Client: My target is glutaredoxin: MSDFDQVPGEEPQVDERPRVTVYVKPSGKGLPVCQGCKATLRKLDEAGIPHNKIIVHDDHLELIDELKREATALGVACEMPFVHVYYPATTDETTWFGYQPDKINKLKEDHS

My starting design is a 63-residue minibinder: MEMIRRFTRGLYLRYRANGMSNRDAVDMAIYETSKAMAAAGFPPSPELERLFEEFDRYYKALQ

Predicted structure:
Amino acid sequence: MSDFDQVPGEEPQVDERPRVTVYVKPSGKGLPVCQGCKATLRKLDEAGIPHNKIIVHDDHLELIDELKREATALGVACEMPFVHVYYPATTDETTWFGYQPDKINKLKEDHS
Amino acid sequence: MEMIRRFTRGLYLRYRANGMSNRDAVDMAIYETSKAMAAAGFPPSPELERLFEEFDRYYKALQ
Repeated sequence: MSDFDQVPGEEPQVDERPRVTVYVKPSGKGLPVCQGCKATLRKLDEAGIPHNKIIVHDDHLELIDELKREATALGVACEMPFVHVYYPATTDETTWFGYQPDKINKLKEDHS
Repeated sequence: MEMIRRFTRGLYLRYRANGMSNRDAVDMAIYETSKAMAAAGFPPSPELERLFEEFDRYYKALQ
């Protein structure tokens, strides 16, 4: 009898690691380099922190408006990248704008 | 461009003196310089990007 016939709704493995999403400016040939985006992605990769990347194109007006509202709520300029971290175990969230290596260092502690 | 190199180096040295790792200090110096240049009305340019790439190579190779 194969175990694949059992499809319980609750997997015993639960990824308690934070879910990281990084919103970045478009990159590539002929485009200005977003130094904060580059530094943030580089540090996340080196720390071994899995993350999703969302490219915010200039014509994504609704997303841009949401990011501006988030920056206003935080009292900062809307300087890319924007980083969103979701903690499944506690349902907590944290967000920031720009390159903040201290926050990534703390995230690494939470990810291990 | 000499003034920009000196500014970036000054930030890097300050971050290192404050205990920041070499990798983070280089990245932070470049990021803060880029931000300061944009605020002063000098957005990214190929020349500025080449300066940052040269800075990155030089200071990462030292440490």

Where do they meet?

Consultant: The binder's second and third helices cover a site made of helices and loops. The target offers a charged patch at Arg42, Lys43 and Glu46, a packing surface around Tyr99 and Pro101, and Gln35, which touches binder Ile30, Ser34 and Phe52. All structures and binding outcomes here are computed from modelled interfaces, not measured.

Client: What happens with Lys35 to Gln and Lys60 to Arg in the binder?

Consultant: Computed binding is about level, so the starting design remains the baseline. Binder position 35 trades packing against target Glu79 for a hydrogen bond. Position 60 leaves the like-charged target Arg42 but finds no steady partner.

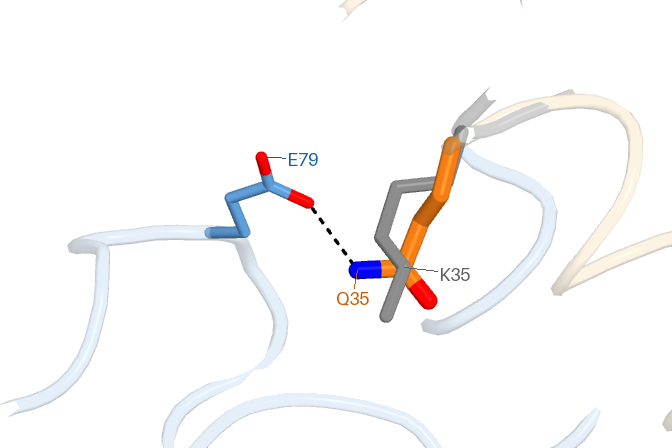
Binder Lys35 to Gln beside target Glu79, with the old side chain gray, the new one orange and the target blue. Dashes in these pictures mark polar contacts in a single prediction; only those that persist from model to model count as bonds in the text.

Client: What about Arg23 to Leu with Glu49 to Gln?

Consultant: Computed binding goes up, and this becomes the baseline. On helix 2, Leu23 gives up a salt bridge to target Glu46, but removes a positive charge beside target Arg42 and makes a backbone hydrogen bond with it. On helix 3, Gln49 still rests on target Val33 and adds a hydrogen bond to target Gln35. Either substitution could be responsible.

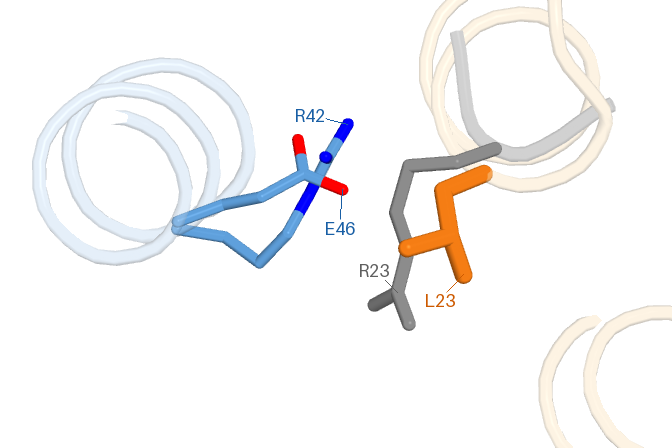
Arg23 to Leu near target Arg42 and Glu46.

Client: And Ser34 to Asp?

Consultant: The calculation has no real preference, so the baseline stays. Either small side chain lies against target Gln35, while binder Lys35 loses its contact with target Glu79.

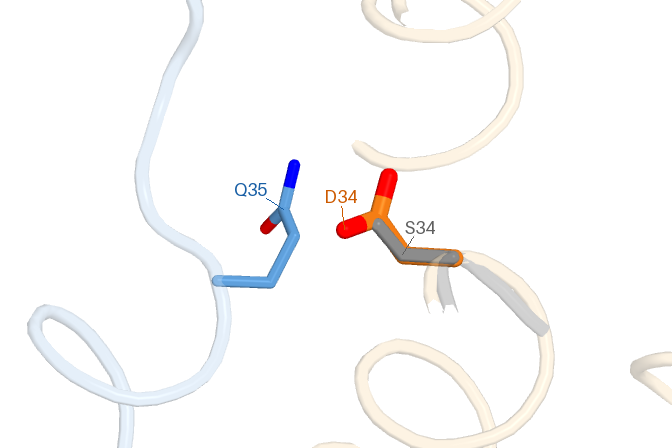
Ser34 to Asp beside target Gln35.

Client: How do Ile30 to Tyr and Phe52 to Tyr fare?

Consultant: The pair is strongly disfavored by the calculation. Both original residues press against target Gln35, and the new design cannot be placed reliably. Two larger, more polar side chains may crowd that spot, though neither is tested alone.

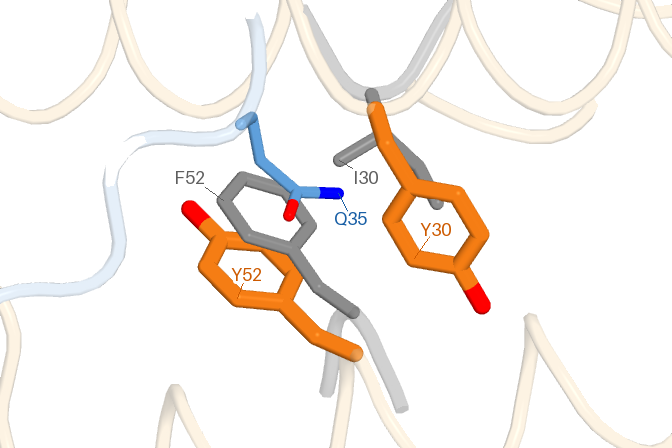
Ile30 to Tyr and Phe52 to Tyr around target Gln35.

Client: What about Asp24 to Ser with Tyr31 to Phe?

Consultant: Computed binding goes down sharply. Asp24 has salt bridges to target Arg42 and Lys43 and a hydrogen bond to target Tyr99. Serine offers a hydrogen bond to Lys43 and contact with target Pro101. Since Phe31 preserves the ring's packing on target Gly36, Gly98 and Tyr99, I suspect the lost charge, although the missing tyrosine hydroxyl may matter too.

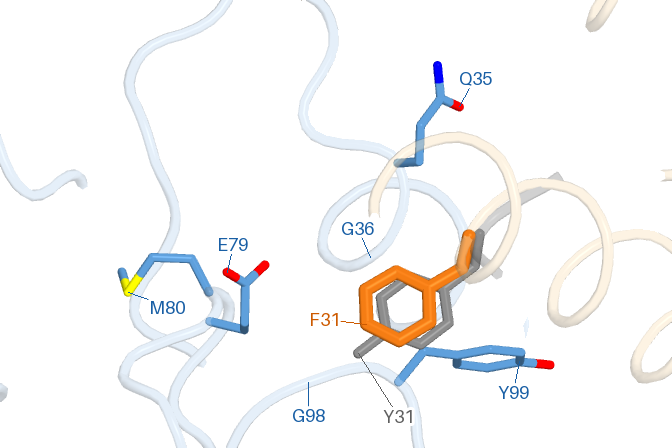
Tyr31 to Phe near target Gly36, Gly98 and Tyr99.

Client: Leu23 to Asp?

Consultant: It is about as likely to bind, by the model, and Leu23 stays. The backbone hydrogen bond with target Arg42 disappears, and the acid sits near target Glu46. Attraction to the nearby positive residues might offset that repulsion.

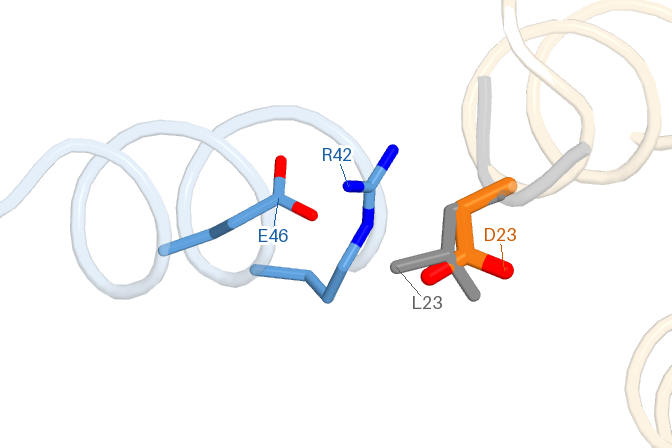
Leu23 to Asp near target Arg42 and Glu46.

Client: What does Asp24 to Leu do?

Consultant: The design becomes far less likely to bind, by the model. No dependable bound arrangement emerges. Leucine is roughly aspartate's shape but cannot make its salt bridges or side-chain hydrogen bond, which suggests that those polar contacts anchor helix 2.

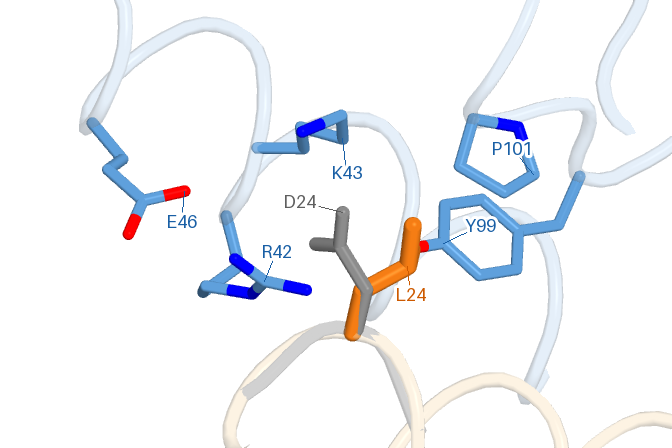
Asp24 to Leu, overlaid on the earlier pose, near target Arg42, Lys43 and Tyr99.

Client: How about Arg6 to Glu, Ser34 to Asp and Lys60 to Arg together?

Consultant: Computed binding goes up greatly, and all three enter the baseline. Arg60 lies against target Arg42, despite their like charges, and forms a salt bridge with target Glu46. Asp34 keeps the contact with target Gln35, and Glu6, on helix 1, has no steady target partner. The other two substitutions each appear in an earlier design with level results, so the gain may involve overall charge or the combination.

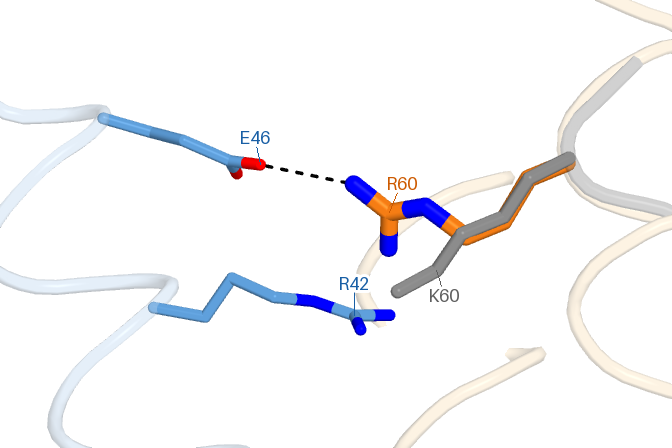
Lys60 to Arg beside target Arg42 and Glu46.

Client: Leu23 to Tyr with Phe52 to Met?

Consultant: The calculation heavily disfavors it. Where leucine only grazes target Glu46, Tyr23 spreads over target Arg42, Lys43 and Glu46 and hydrogen-bonds to the Arg42 backbone. However, binder Arg60 loses its packing and salt bridge, and Met52 scarcely reaches target Gln35. The added contacts may fail to make up for a looser helix 3.

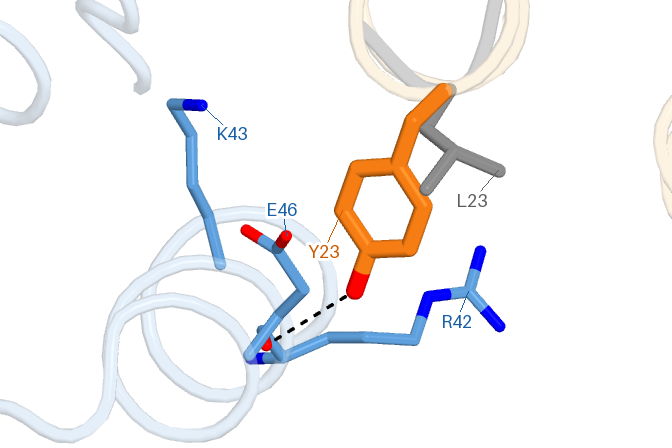
Leu23 to Tyr beside target Arg42, Lys43 and Glu46.

Client: And Leu23 to Ser?

Consultant: This is favored by the calculation and becomes the baseline. Serine turns a glancing contact with target Glu46 into a hydrogen bond, while binder Arg60 loses its salt bridge to that residue. A small, neutral hydroxyl seems to suit this patch of mixed charges.

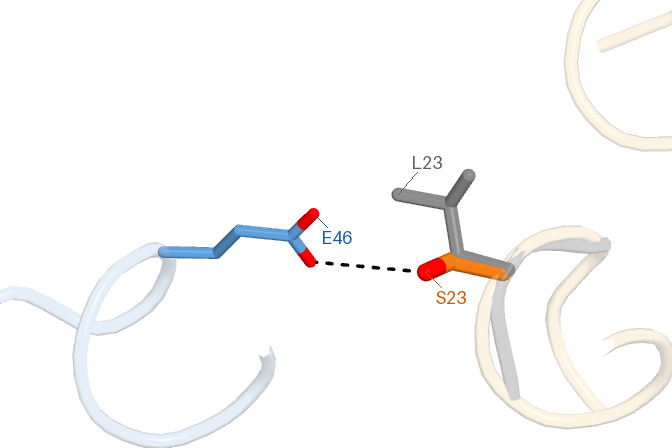
Leu23 to Ser beside target Glu46.

Client: What happens with Gln49 to Ser?

Consultant: Computed binding goes down. Serine loses the hydrogen bond to target Gln35 and only brushes target Val33, so it is probably too short to do glutamine's two jobs.

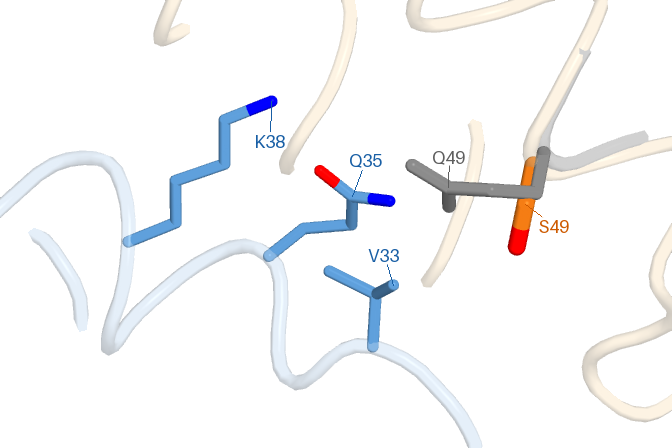
Gln49 to Ser near target Val33, Gln35 and Lys38.

Client: Tyr31 to Ser with Gln49 to Leu?

Consultant: By the model, that design is much less likely to bind. Ser31 still touches target Tyr99, but loses the hydrogen bond to its backbone and the packing on target Gly36 and Gly98. Glycines leave backbone exposed for a broad ring to cover, which serine cannot do. Leu49 keeps contact with target Val33 but cannot hydrogen-bond to target Gln35. Both losses may contribute.

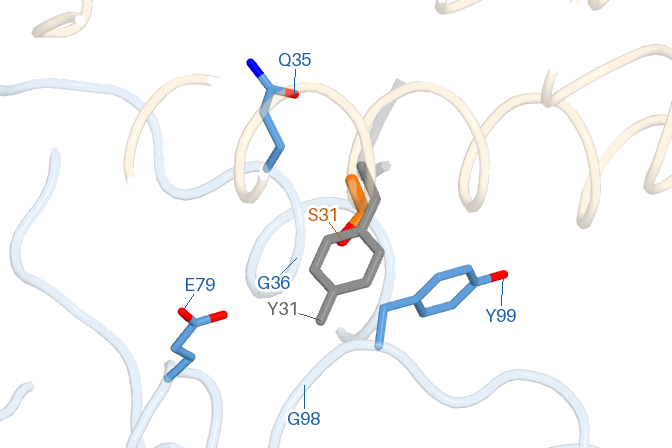
Tyr31 to Ser near target Gly36, Gly98 and Tyr99.

Client: What about Phe52 to Leu?

Consultant: The calculation disfavors it. Leucine hardly meets target Gln35, where phenylalanine sits snugly. Hydrophobic character alone seems insufficient without the ring's reach and flat face.

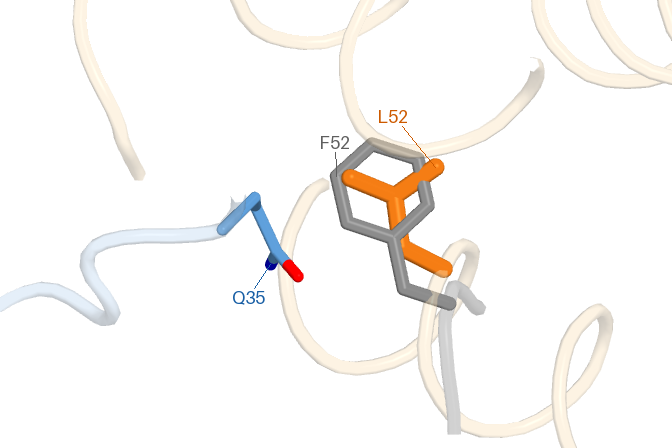
Phe52 to Leu beside target Gln35.

Client: How do Ser23 to Asp, Asp34 to Ser and Arg60 to Lys fare?

Consultant: Together they lower computed binding. Asp23 replaces the hydrogen bond to target Glu46 with a like-charge encounter, and Lys60 stays near target Arg42 without packing against it. Ser34 still touches target Gln35, but binder Tyr31 loses its hydrogen bond to the target backbone. The cost cannot be assigned to one substitution.

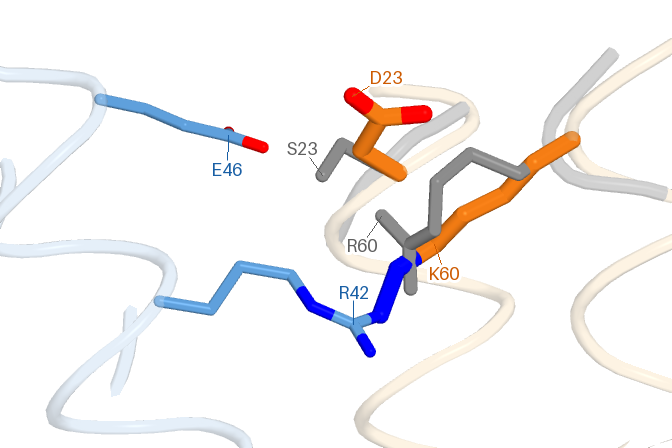
Ser23 to Asp and Arg60 to Lys near target Arg42 and Glu46.

Client: Asp24 to Phe, Asp27 to Gln and Phe52 to His?

Consultant: Computed binding falls steeply. The salt bridges from Asp24 to target Lys43 and from Asp27 to target Arg42 vanish, and the binder sits differently. Phe24 lies among target residues including Tyr23, Leu63 and Phe82, Gln27 meets target His60 and Glu62, and His52 has no stable partner. The two acids probably help select the original site.

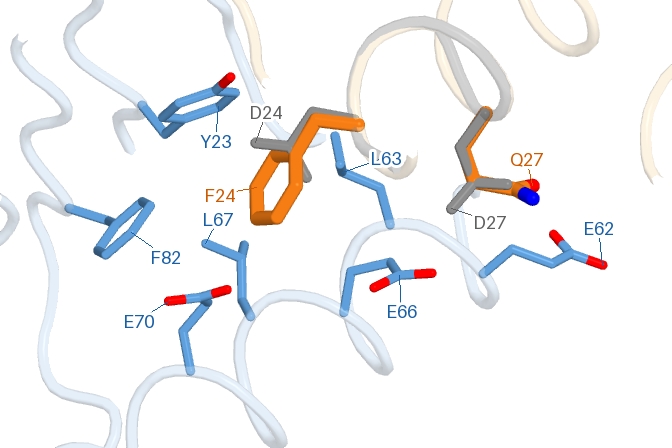
Asp24 to Phe and Asp27 to Gln near target Tyr23, Glu62, Leu63 and Phe82, with the old binder overlaid on the new pose.

Client: What about Pro44 to Arg with Arg60 to Glu?

Consultant: It is strongly disfavored by the calculation. In the binder's loop, Arg44 swaps proline's packing on target Pro32 for a hydrogen bond to the backbone of target Val33. Glu60 only skims target Arg42, so opposite charges yield no salt bridge here. Lost packing or a more flexible loop could explain the drop.

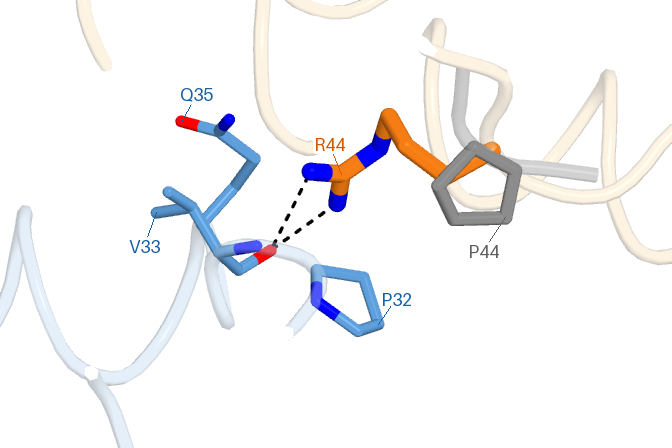
Pro44 to Arg near target Pro32, Val33 and Gln35.

Client: And Asp24 to Phe, Tyr31 to Ser and Gln49 to Trp?

Consultant: Binding is far less likely, by the model. With no trustworthy placement, the new contacts are unknown. The substitutions remove the groups that pair with target Lys43, cover the target glycines and hydrogen-bond to target Gln35, plausibly weakening several anchors at once.

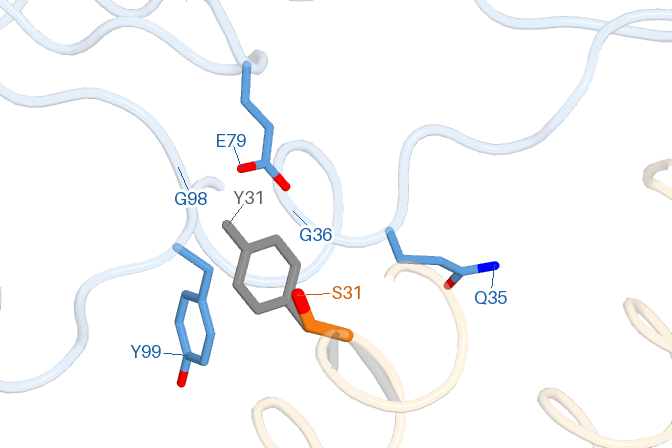
Tyr31 to Ser, overlaid on the earlier pose, near target Gly36, Gly98 and Tyr99.

Client: Which design comes out best?

Consultant: The baseline carrying Arg6 to Glu, Arg23 to Ser, Ser34 to Asp, Glu49 to Gln and Lys60 to Arg. Its computed binding is far above the starting design's, and its interface is predicted with confidence.

Its sequence is: MEMIREFTRGLYLRYRANGMSNSDAVDMAIYETDKAMAAAGFPPSPELQRLFEEFDRYYRALQ

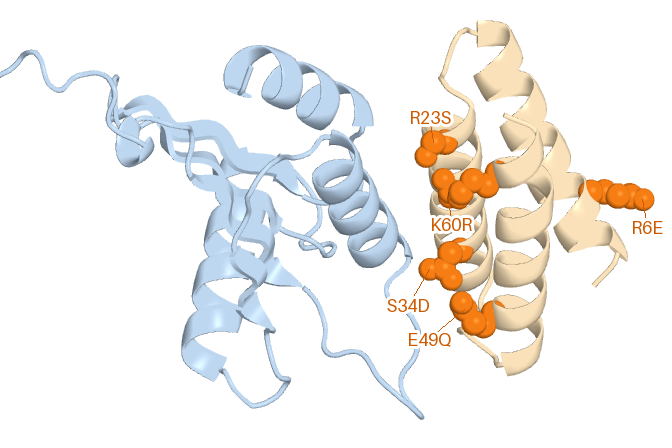
The final complex, with the target pale blue, the binder pale orange and side chains that differ from the start as orange spheres.

Client: So what does this target want from a binder?

Consultant: On helix 2, the predictions favor Asp24 paired with target Lys43, and a small, neutral hydrogen-bond donor, Ser23, facing target Glu46. They also support Asp27 against target Arg42 and Tyr31 across target Gly36, Gly98 and Tyr99, though those two change only alongside other substitutions.

On helix 3, they favor Gln49, long enough to hydrogen-bond to target Gln35, and the Phe52 ring against that same residue. Binder Glu6, Asp34 and Arg60 are favored as a group.

The predictions argue against a hydrophobic residue at binder position 24, smaller side chains at 49 or 52, and tyrosines together at 30 and 52. Keep the acids on the target's positive patch and the close fit around its Gln35.